Q: The target is a PadR family DNA-binding transcriptional regulator from Alphaproteobacteria: MFAQGDLRFVVLKLISDKPSHGYEIIKAIEDRLAGAYSPSPGVVYPTLTLLEELGQIRVQEADGPRKLFAITPEGEAALDQNRGLVDTIFGRIAEINERHGGGPAPQIVRAMENLKMALRIRLSRGPLNADQVAAIASTLDDAAKAVEDS

The starting minibinder is: SKREEVKEILRIMVRILRRIVPESEARRFRNMWEDFLNKEDLSDELLENVYYDIIMMFKDILREEIERNQ

The predicted pose of the binder on its target:
Amino acid sequence: MFAQGDLRFVVLKLISDKPSHGYEIIKAIEDRLAGAYSPSPGVVYPTLTLLEELGQIRVQEADGPRKLFAITPEGEAALDQNRGLVDTIFGRIAEINERHGGGPAPQIVRAMENLKMALRIRLSRGPLNADQVAAIASTLDDAAKAVEDS
Amino acid sequence: SKREEVKEILRIMVRILRRIVPESEARRFRNMWEDFLNKEDLSDELLENVYYDIIMMFKDILREEIERNQ
């Protein structure tokens, strides 16, 4: 979906628009893309850490253990210095939103992400033998058939 | 440990969601956070922040389901 490093500017711009918690950033990206994409915490929280280390965002102390991220003057300068790239990225987000707006099936997107994660989790348990490969392939073939017939 | 405490709370929330929301939504919630919480070297500070973010998502999922059923 995004080129390497593009997510950093998406996150930074969203925080510039409104101080945000990590979950709110995940939700805001999902909403802006009309459910076509939902970034994982494994991508978002390291991005927040990077921005914090660069001094481009900071935690507001008023929320205590709940981190509310706000942009810094350095973060605003980074957005300004990269204005062309930021505009390009958000133009692509707007185009994707328009194509999916009014009718995309976020339930289908979520189901695909769930399937991808299930496969990753299974493979982390160890290698598959031939019977296990056949079982997974058969399940996926059955799902494809069901989708085509719907 | 803090990680195991957060994981246990996540399991409880998933069990609750499975009774209330479509299976795909409960599974997405579990997969999203469980995969992250299995990473090594998560500081207690990060875990505490993530815990509150998990609660926010859990509450939003419930709120949306209630509104959907009105």
């Amino acid at each position: 979906m995004f080129a390497q490093g593009d997510l950093r500017f998406v996150v930074l711009k969203l925080i510039s628009d409104k101080p945000s918690h990590g979950y709110e950033i995940i939700k805001a990206i999902e909403d802006r893309l009309a459910g076509a994409y939902s970034p994982s915490p494994g991508v978002v929280y390291p991005t927040l850490t990077l921005l914090e280390e660069l001094g481009q965002i900071r935690v507001q102390e008023a929320d205590g253990p709940r981190k509310l991220f706000a942009i810094t003057p350095e973060g605003e300068a980074a957005l300004d210095q990269n204005r062309g790239l930021v505009d390009t990225i958000f133009g692509r987000i707007a185009e994707i939103n328009e194509r999916h707006g009014g009718g995309p099936a976020p339930q289908i997107v979520r189901a695909m992400e769930n399937l991808k994660m299930a496969l990753r989790i299974r493979l982390s348990r160890g290698p598959l033998n031939a019977d296990q490969v056949a079982a997974i392939a058969s399940t996926l073939d059955d799902a494809a058939k069901a989708v085509e017939d719907s | 440990s803090k990680r195991e405490e957060v994981k246990e709370i996540l399991r409880i929330m998933v069990r609750i969601l499975r009774r209330i929301v479509p299976e795909s939504e409960a599974r997405r919630f579990r997969n999203m956070w469980e995969d992250f919480l299995n990473k090594e070297d998560l500081s207690d500070e990060l875990l505490e922040n993530v815990y509150y973010d998990i609660i926010m998502m859990f509450k939003d999922i419930l709120r949306e389901e209630i509104e959907r059923n009105q």

A: Every structure and binding effect described here is computed, not measured.

Q: How would E25D with M56F change the binder's engagement with the target?

A: Predicted engagement stays about the same. In binder helix 3, Phe56 keeps methionine's contact with target Tyr23 and trades His21 for Arg66, perhaps an even exchange. Position 25, in helix 2, goes from grazing target Arg110 to no steady contact. Neither mutation is kept.

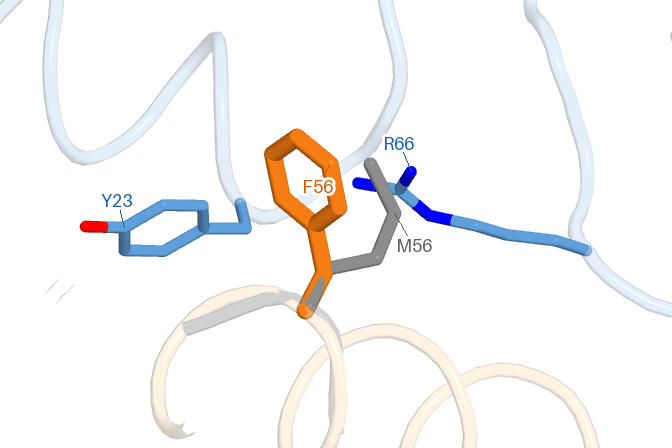
M56F beside target Tyr23 and Arg66, with the old side chain gray, the new one orange and target residues blue. Dashes in these pictures mark polar contacts in a single prediction; the text counts only contacts that most of the models share.

Q: Is binding preserved, improved or reduced following M57E?

A: Improved, by prediction, so this becomes the working design. Methionine and glutamate both lie against target Tyr23. A polar side chain may suit this spot in helix 3, but no new contact explains the gain.

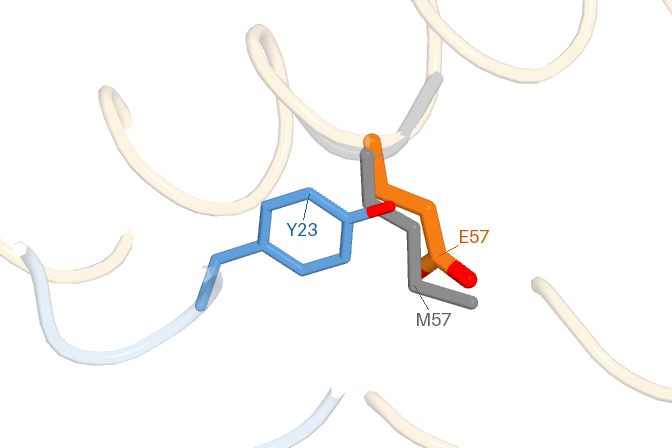
M57E beside target Tyr23.

Q: Is M56E bad news for binding?

A: Yes, predicted binding suffers badly. In the working design, Met56 rests against target His21, Tyr23 and Glu24. Glutamate gives up all three for a salt bridge with Arg66, and binder Glu25 loses its bridge to target Arg110. The new charge pair apparently cannot replace methionine's packing.

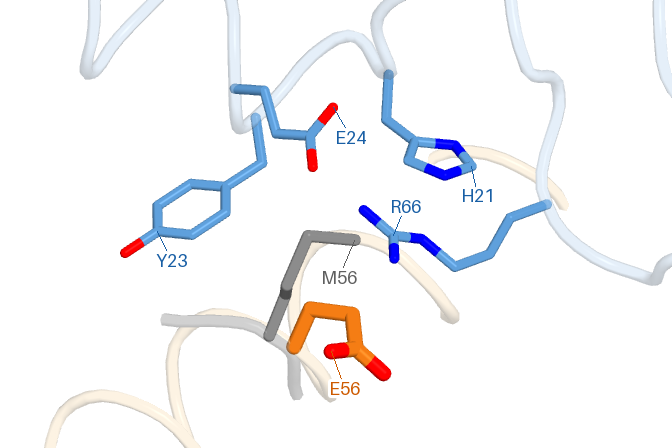
M56E with target His21, Tyr23, Glu24 and Arg66.

Q: Does E45Y weaken or strengthen the association?

A: It greatly weakens the modelled association. Binder Glu45, in helix 3, forms a salt bridge with Lys67 on a target loop. Tyrosine still touches that lysine and hydrogen-bonds to target Glu52, but lacks the charge. Binder Asn49 also loses its hydrogen bond to the Lys67 backbone, suggesting a looser hold on the loop.

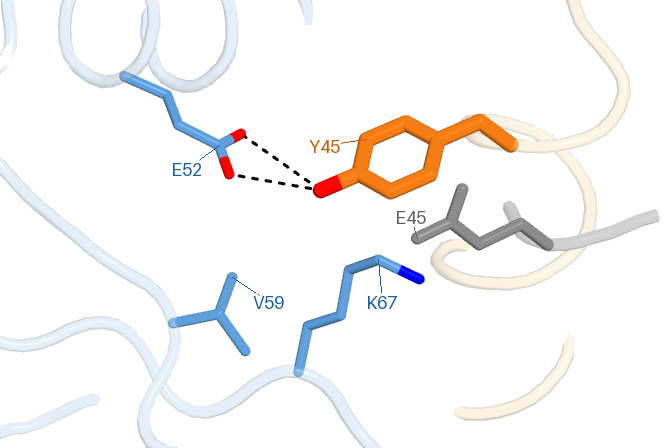
E45Y with target Glu52, Val59 and Lys67.

Q: Do M56L and E57L together undermine what the working design does well?

A: Yes, predicted binding falls. Both leucines touch target Tyr23, and Leu56 keeps His21 but loses Glu24. In helix 2, binder Met32 and Phe36 lose target Pro41 and Tyr45, respectively. The branched side chains may shift how the binder sits, though neither can be blamed alone.

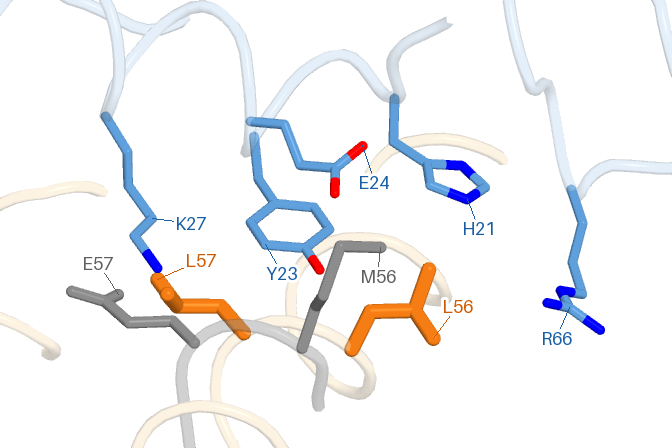
M56L and E57L with target His21, Tyr23, Glu24, Lys27 and Arg66.

Q: How would D35P with F36W change engagement?

A: Predicted engagement drops sharply, and no reliable bound arrangement emerges. Binder Asp35 has no steady contact, while Phe36 covers target Pro41, Gly42 and Tyr45. Proline could disrupt helix 2, tryptophan could crowd that patch, or both.

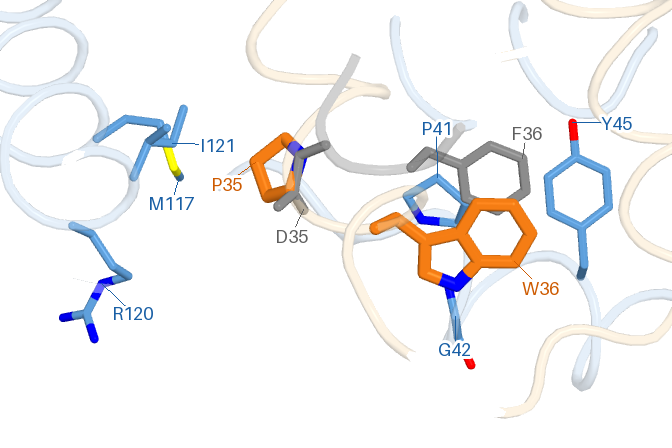
D35P and F36W with target Pro41, Gly42, Tyr45, Met117, Arg120 and Ile121.

Q: Is binding preserved, improved or reduced following D53I and E57L?

A: Greatly reduced in the prediction, which cannot place the binder with confidence. Binder Asp53, in helix 3, sits against target Gly22 and Tyr23 and hydrogen-bonds to the Tyr23 backbone and to Tyr45. Isoleucine's side chain cannot make those bonds. That is a plausible cause, although Glu57, which touches Tyr23, is replaced too.

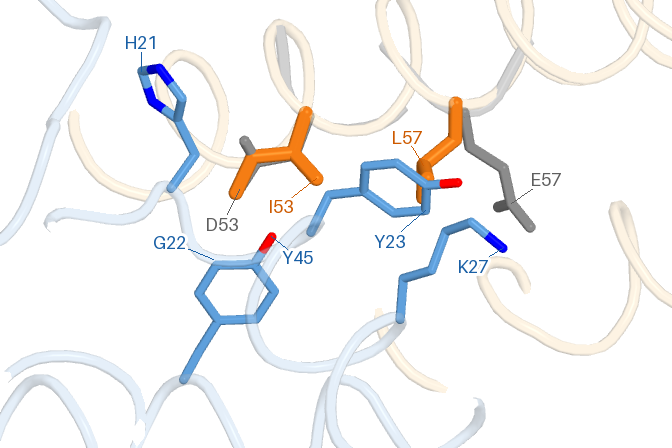
D53I and E57L laid onto the working design's pose, with target His21, Gly22, Tyr23, Lys27 and Tyr45.

Q: Is F36L bad news for binding?

A: Yes, a large loss is predicted. Leucine touches the same target residues as phenylalanine: Pro41, Gly42 and Tyr45. Elsewhere, binder Asp53 leaves target Gly22 and pairs with Arg66, while binder Met56 loses target His21 and Glu24. The broad, flat ring may be needed to seat the binder.

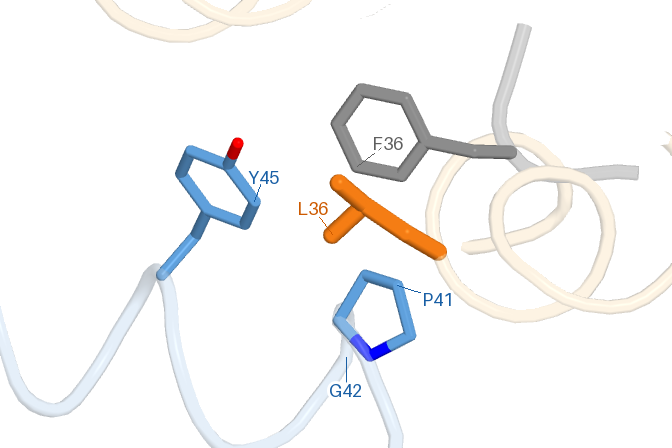
F36L with target Pro41, Gly42 and Tyr45.

Q: Does the S24H, E57F mutant weaken or strengthen the association?

A: It weakens the computed association. Binder Ser24, in helix 2, has a backbone hydrogen bond to target Asn114, whereas histidine makes no steady contact. Phe57 reaches beyond target Tyr23 to Ile26 and Lys27, but binder Met56 loses target His21 and Glu24. The ring may disturb its neighbor, though the two mutations' effects cannot be separated.

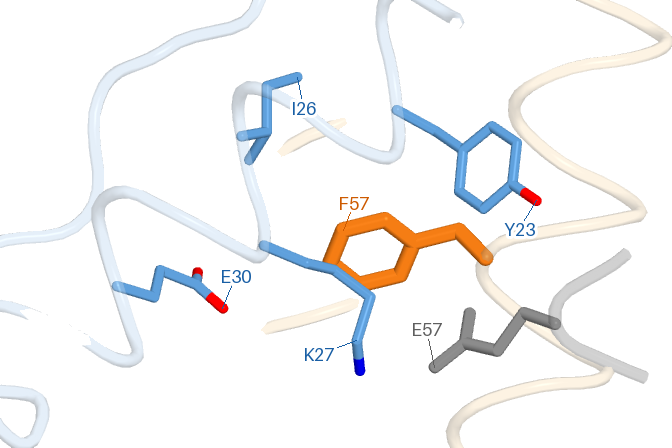
E57F with target Tyr23, Ile26, Lys27 and Glu30.

Q: Does M32R undermine what the working design does well?

A: No, it is predicted to build on it, and this mutant becomes the working design. Arginine keeps methionine's packing from helix 2 against target Ile26 and Pro41, adding a salt bridge with Glu30 and a hydrogen bond to Ser38. Its long stem and charged tip seem to suit a nonpolar patch with a polar rim, even though binder Glu25 loses its bridge to target Arg110.

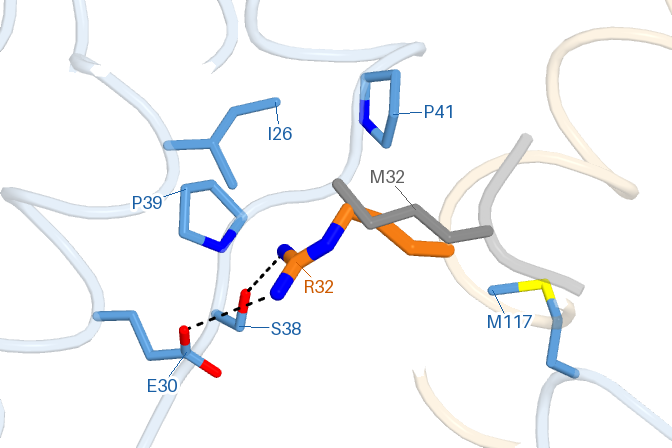
M32R with target Ile26, Glu30, Ser38, Pro39, Pro41 and Met117.

Q: How would Y52K change engagement?

A: It is expected to weaken engagement greatly. Binder Tyr52, in helix 3, lies against Pro65 and Arg66 of the target loop, and lysine retains only Arg66. Losing a ring against proline, and placing a positive charge beside arginine, probably both hurt.

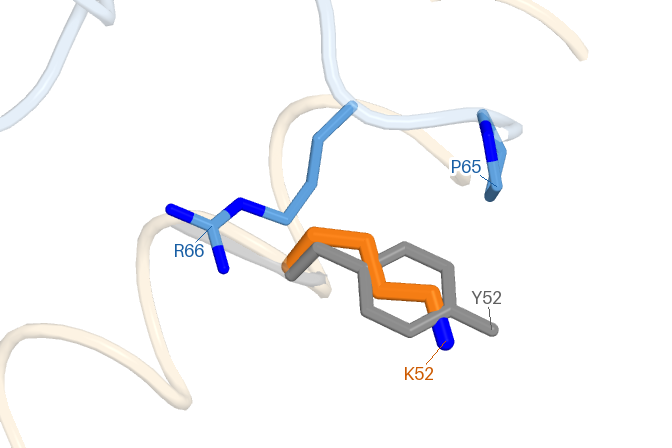
Y52K with target Pro65 and Arg66, the old binder laid onto the new pose.

Q: Is binding preserved, improved or reduced following D53L and E57H?

A: Predicted binding is severely reduced, with no dependable docked structure. Leucine cannot supply binder Asp53's hydrogen bond to target Tyr45, and histidine replaces the glutamate against target Tyr23. Both mutants with a hydrophobic residue at 53 lose their footing, which points to the aspartate, but both also alter 57.

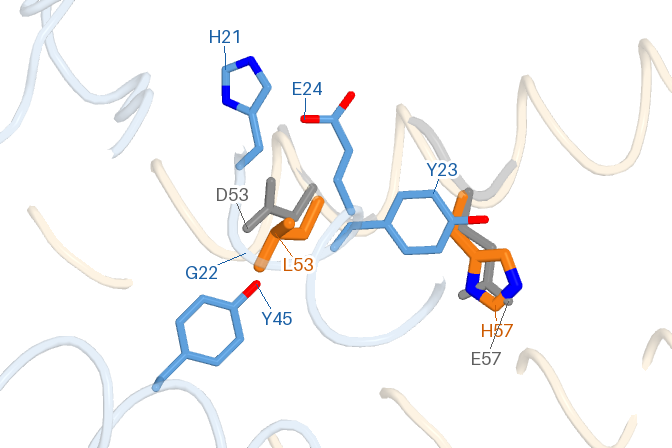
D53L and E57H laid onto the working design's pose, with target His21, Gly22, Tyr23, Glu24 and Tyr45.

Q: Is D60Y bad news for binding?

A: No, it is roughly neutral in the prediction, and is not kept. Binder Asp60, further along helix 3, touches and hydrogen-bonds to target Tyr23. Tyrosine does both with Lys27 instead, so one partner seems to substitute for the other.

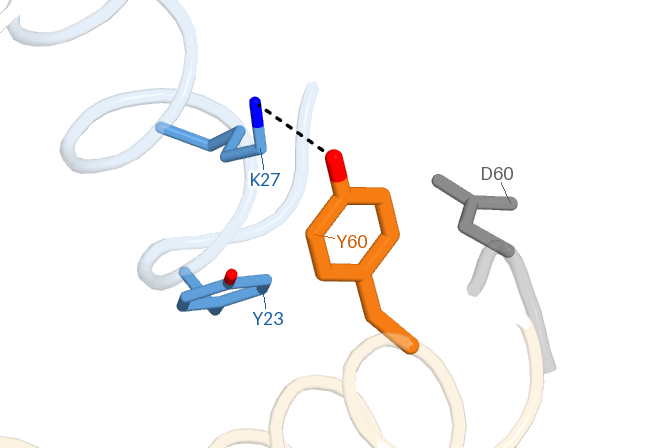
D60Y with target Tyr23 and Lys27.

Q: Does R27Q weaken or strengthen the association?

A: Neither, to any clear degree, in the model. Binder Arg27, in helix 2, only brushes target Asn114. Glutamine meets Ile121, and binder Ser24 gains contacts with target Asn114 and Met117. These look peripheral, and the working design stays.

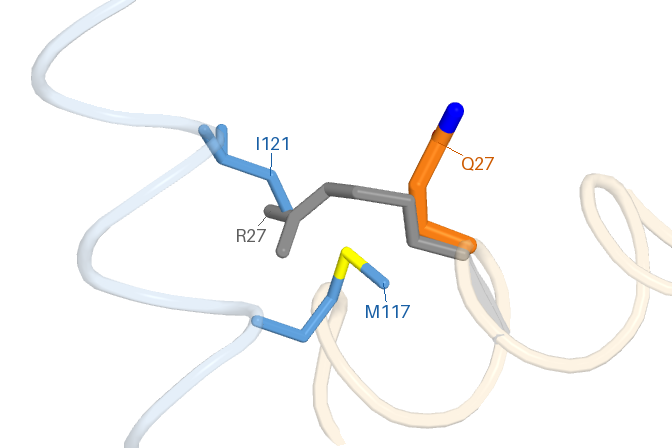
R27Q with target Met117 and Ile121, the old binder laid onto the new pose.

Q: Do E34I and M56Y undermine what the working design does well?

A: Yes, expected binding declines. Position 34, in helix 2, loses its faint contact with target Ile121. Tyr56 keeps target Tyr23 but exchanges His21 and Glu24 for Arg66, and binder Asp53 leaves target Gly22. Phenylalanine made a similar exchange without evident cost in an earlier background, so a ring alone may not explain this.

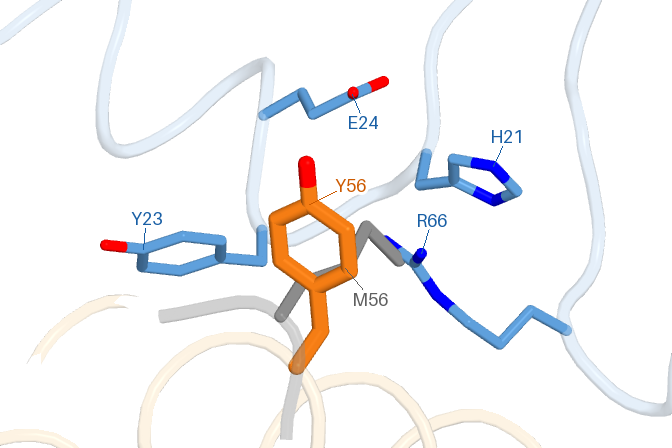
M56Y with target His21, Tyr23, Glu24 and Arg66.

Q: How would E23A with S24G change engagement?

A: They strengthen predicted engagement, and both are kept. Binder Glu23, in helix 2, has no steady target contact, and Ser24 only skims target Asn114. Neither replacement makes a steady contact, so the contacts do not explain the gain or show which mutation matters.

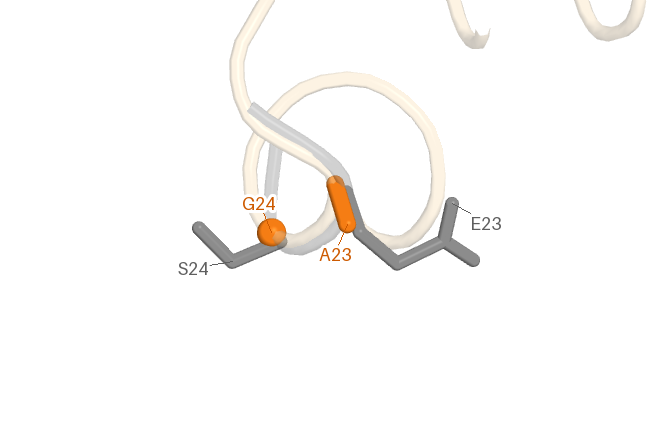
E23A and S24G, the old binder laid onto the new pose, with no target residue close enough to draw.

Q: Which design comes out best overall?

A: The one carrying M57E, M32R, E23A and S24G. It is predicted to bind far better than the start, with a confidently modelled interface. Its sequence is: SKREEVKEILRIMVRILRRIVPAGEARRFRNRWEDFLNKEDLSDELLENVYYDIIMEFKDILREEIERNQ

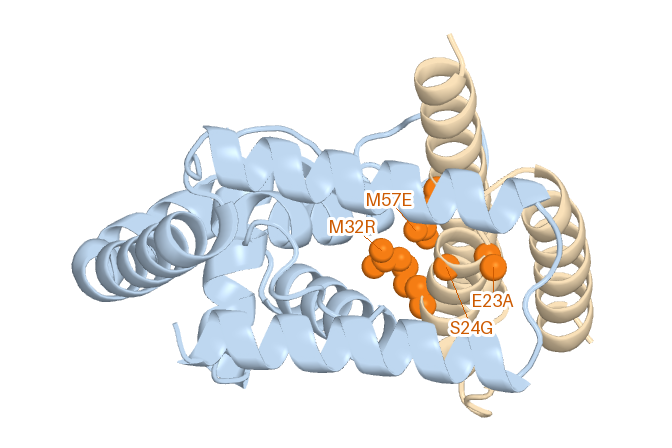
The final complex, with the target pale blue, the binder pale orange and side chains that differ from the start as orange spheres.

Q: What does this target want from a binder?

A: The predictions favor two helices pairing nonpolar packing with well-placed charges. On binder helix 2, Trp33 and Phe36 cover target Pro41 and Tyr45, while Arg28 and Arg32 pair with target Glu30. On helix 3, they favor acidic Glu45 at target Lys67, aromatic Tyr52 over target Pro65, hydrogen-bonding Asp53 at target Tyr45, and flexible Met56 with polar Glu57 against target Tyr23.

Binder positions 27 and 60 appear more forgiving, and small residues at 23 and 24 are favored as a pair. The predictions argue against leucine at 36, tyrosine at 45, lysine at 52 and glutamate at 56. With less certainty, since these came in paired mutations, they also discourage proline at 35, tryptophan at 36 and hydrophobic residues at 53 or 57.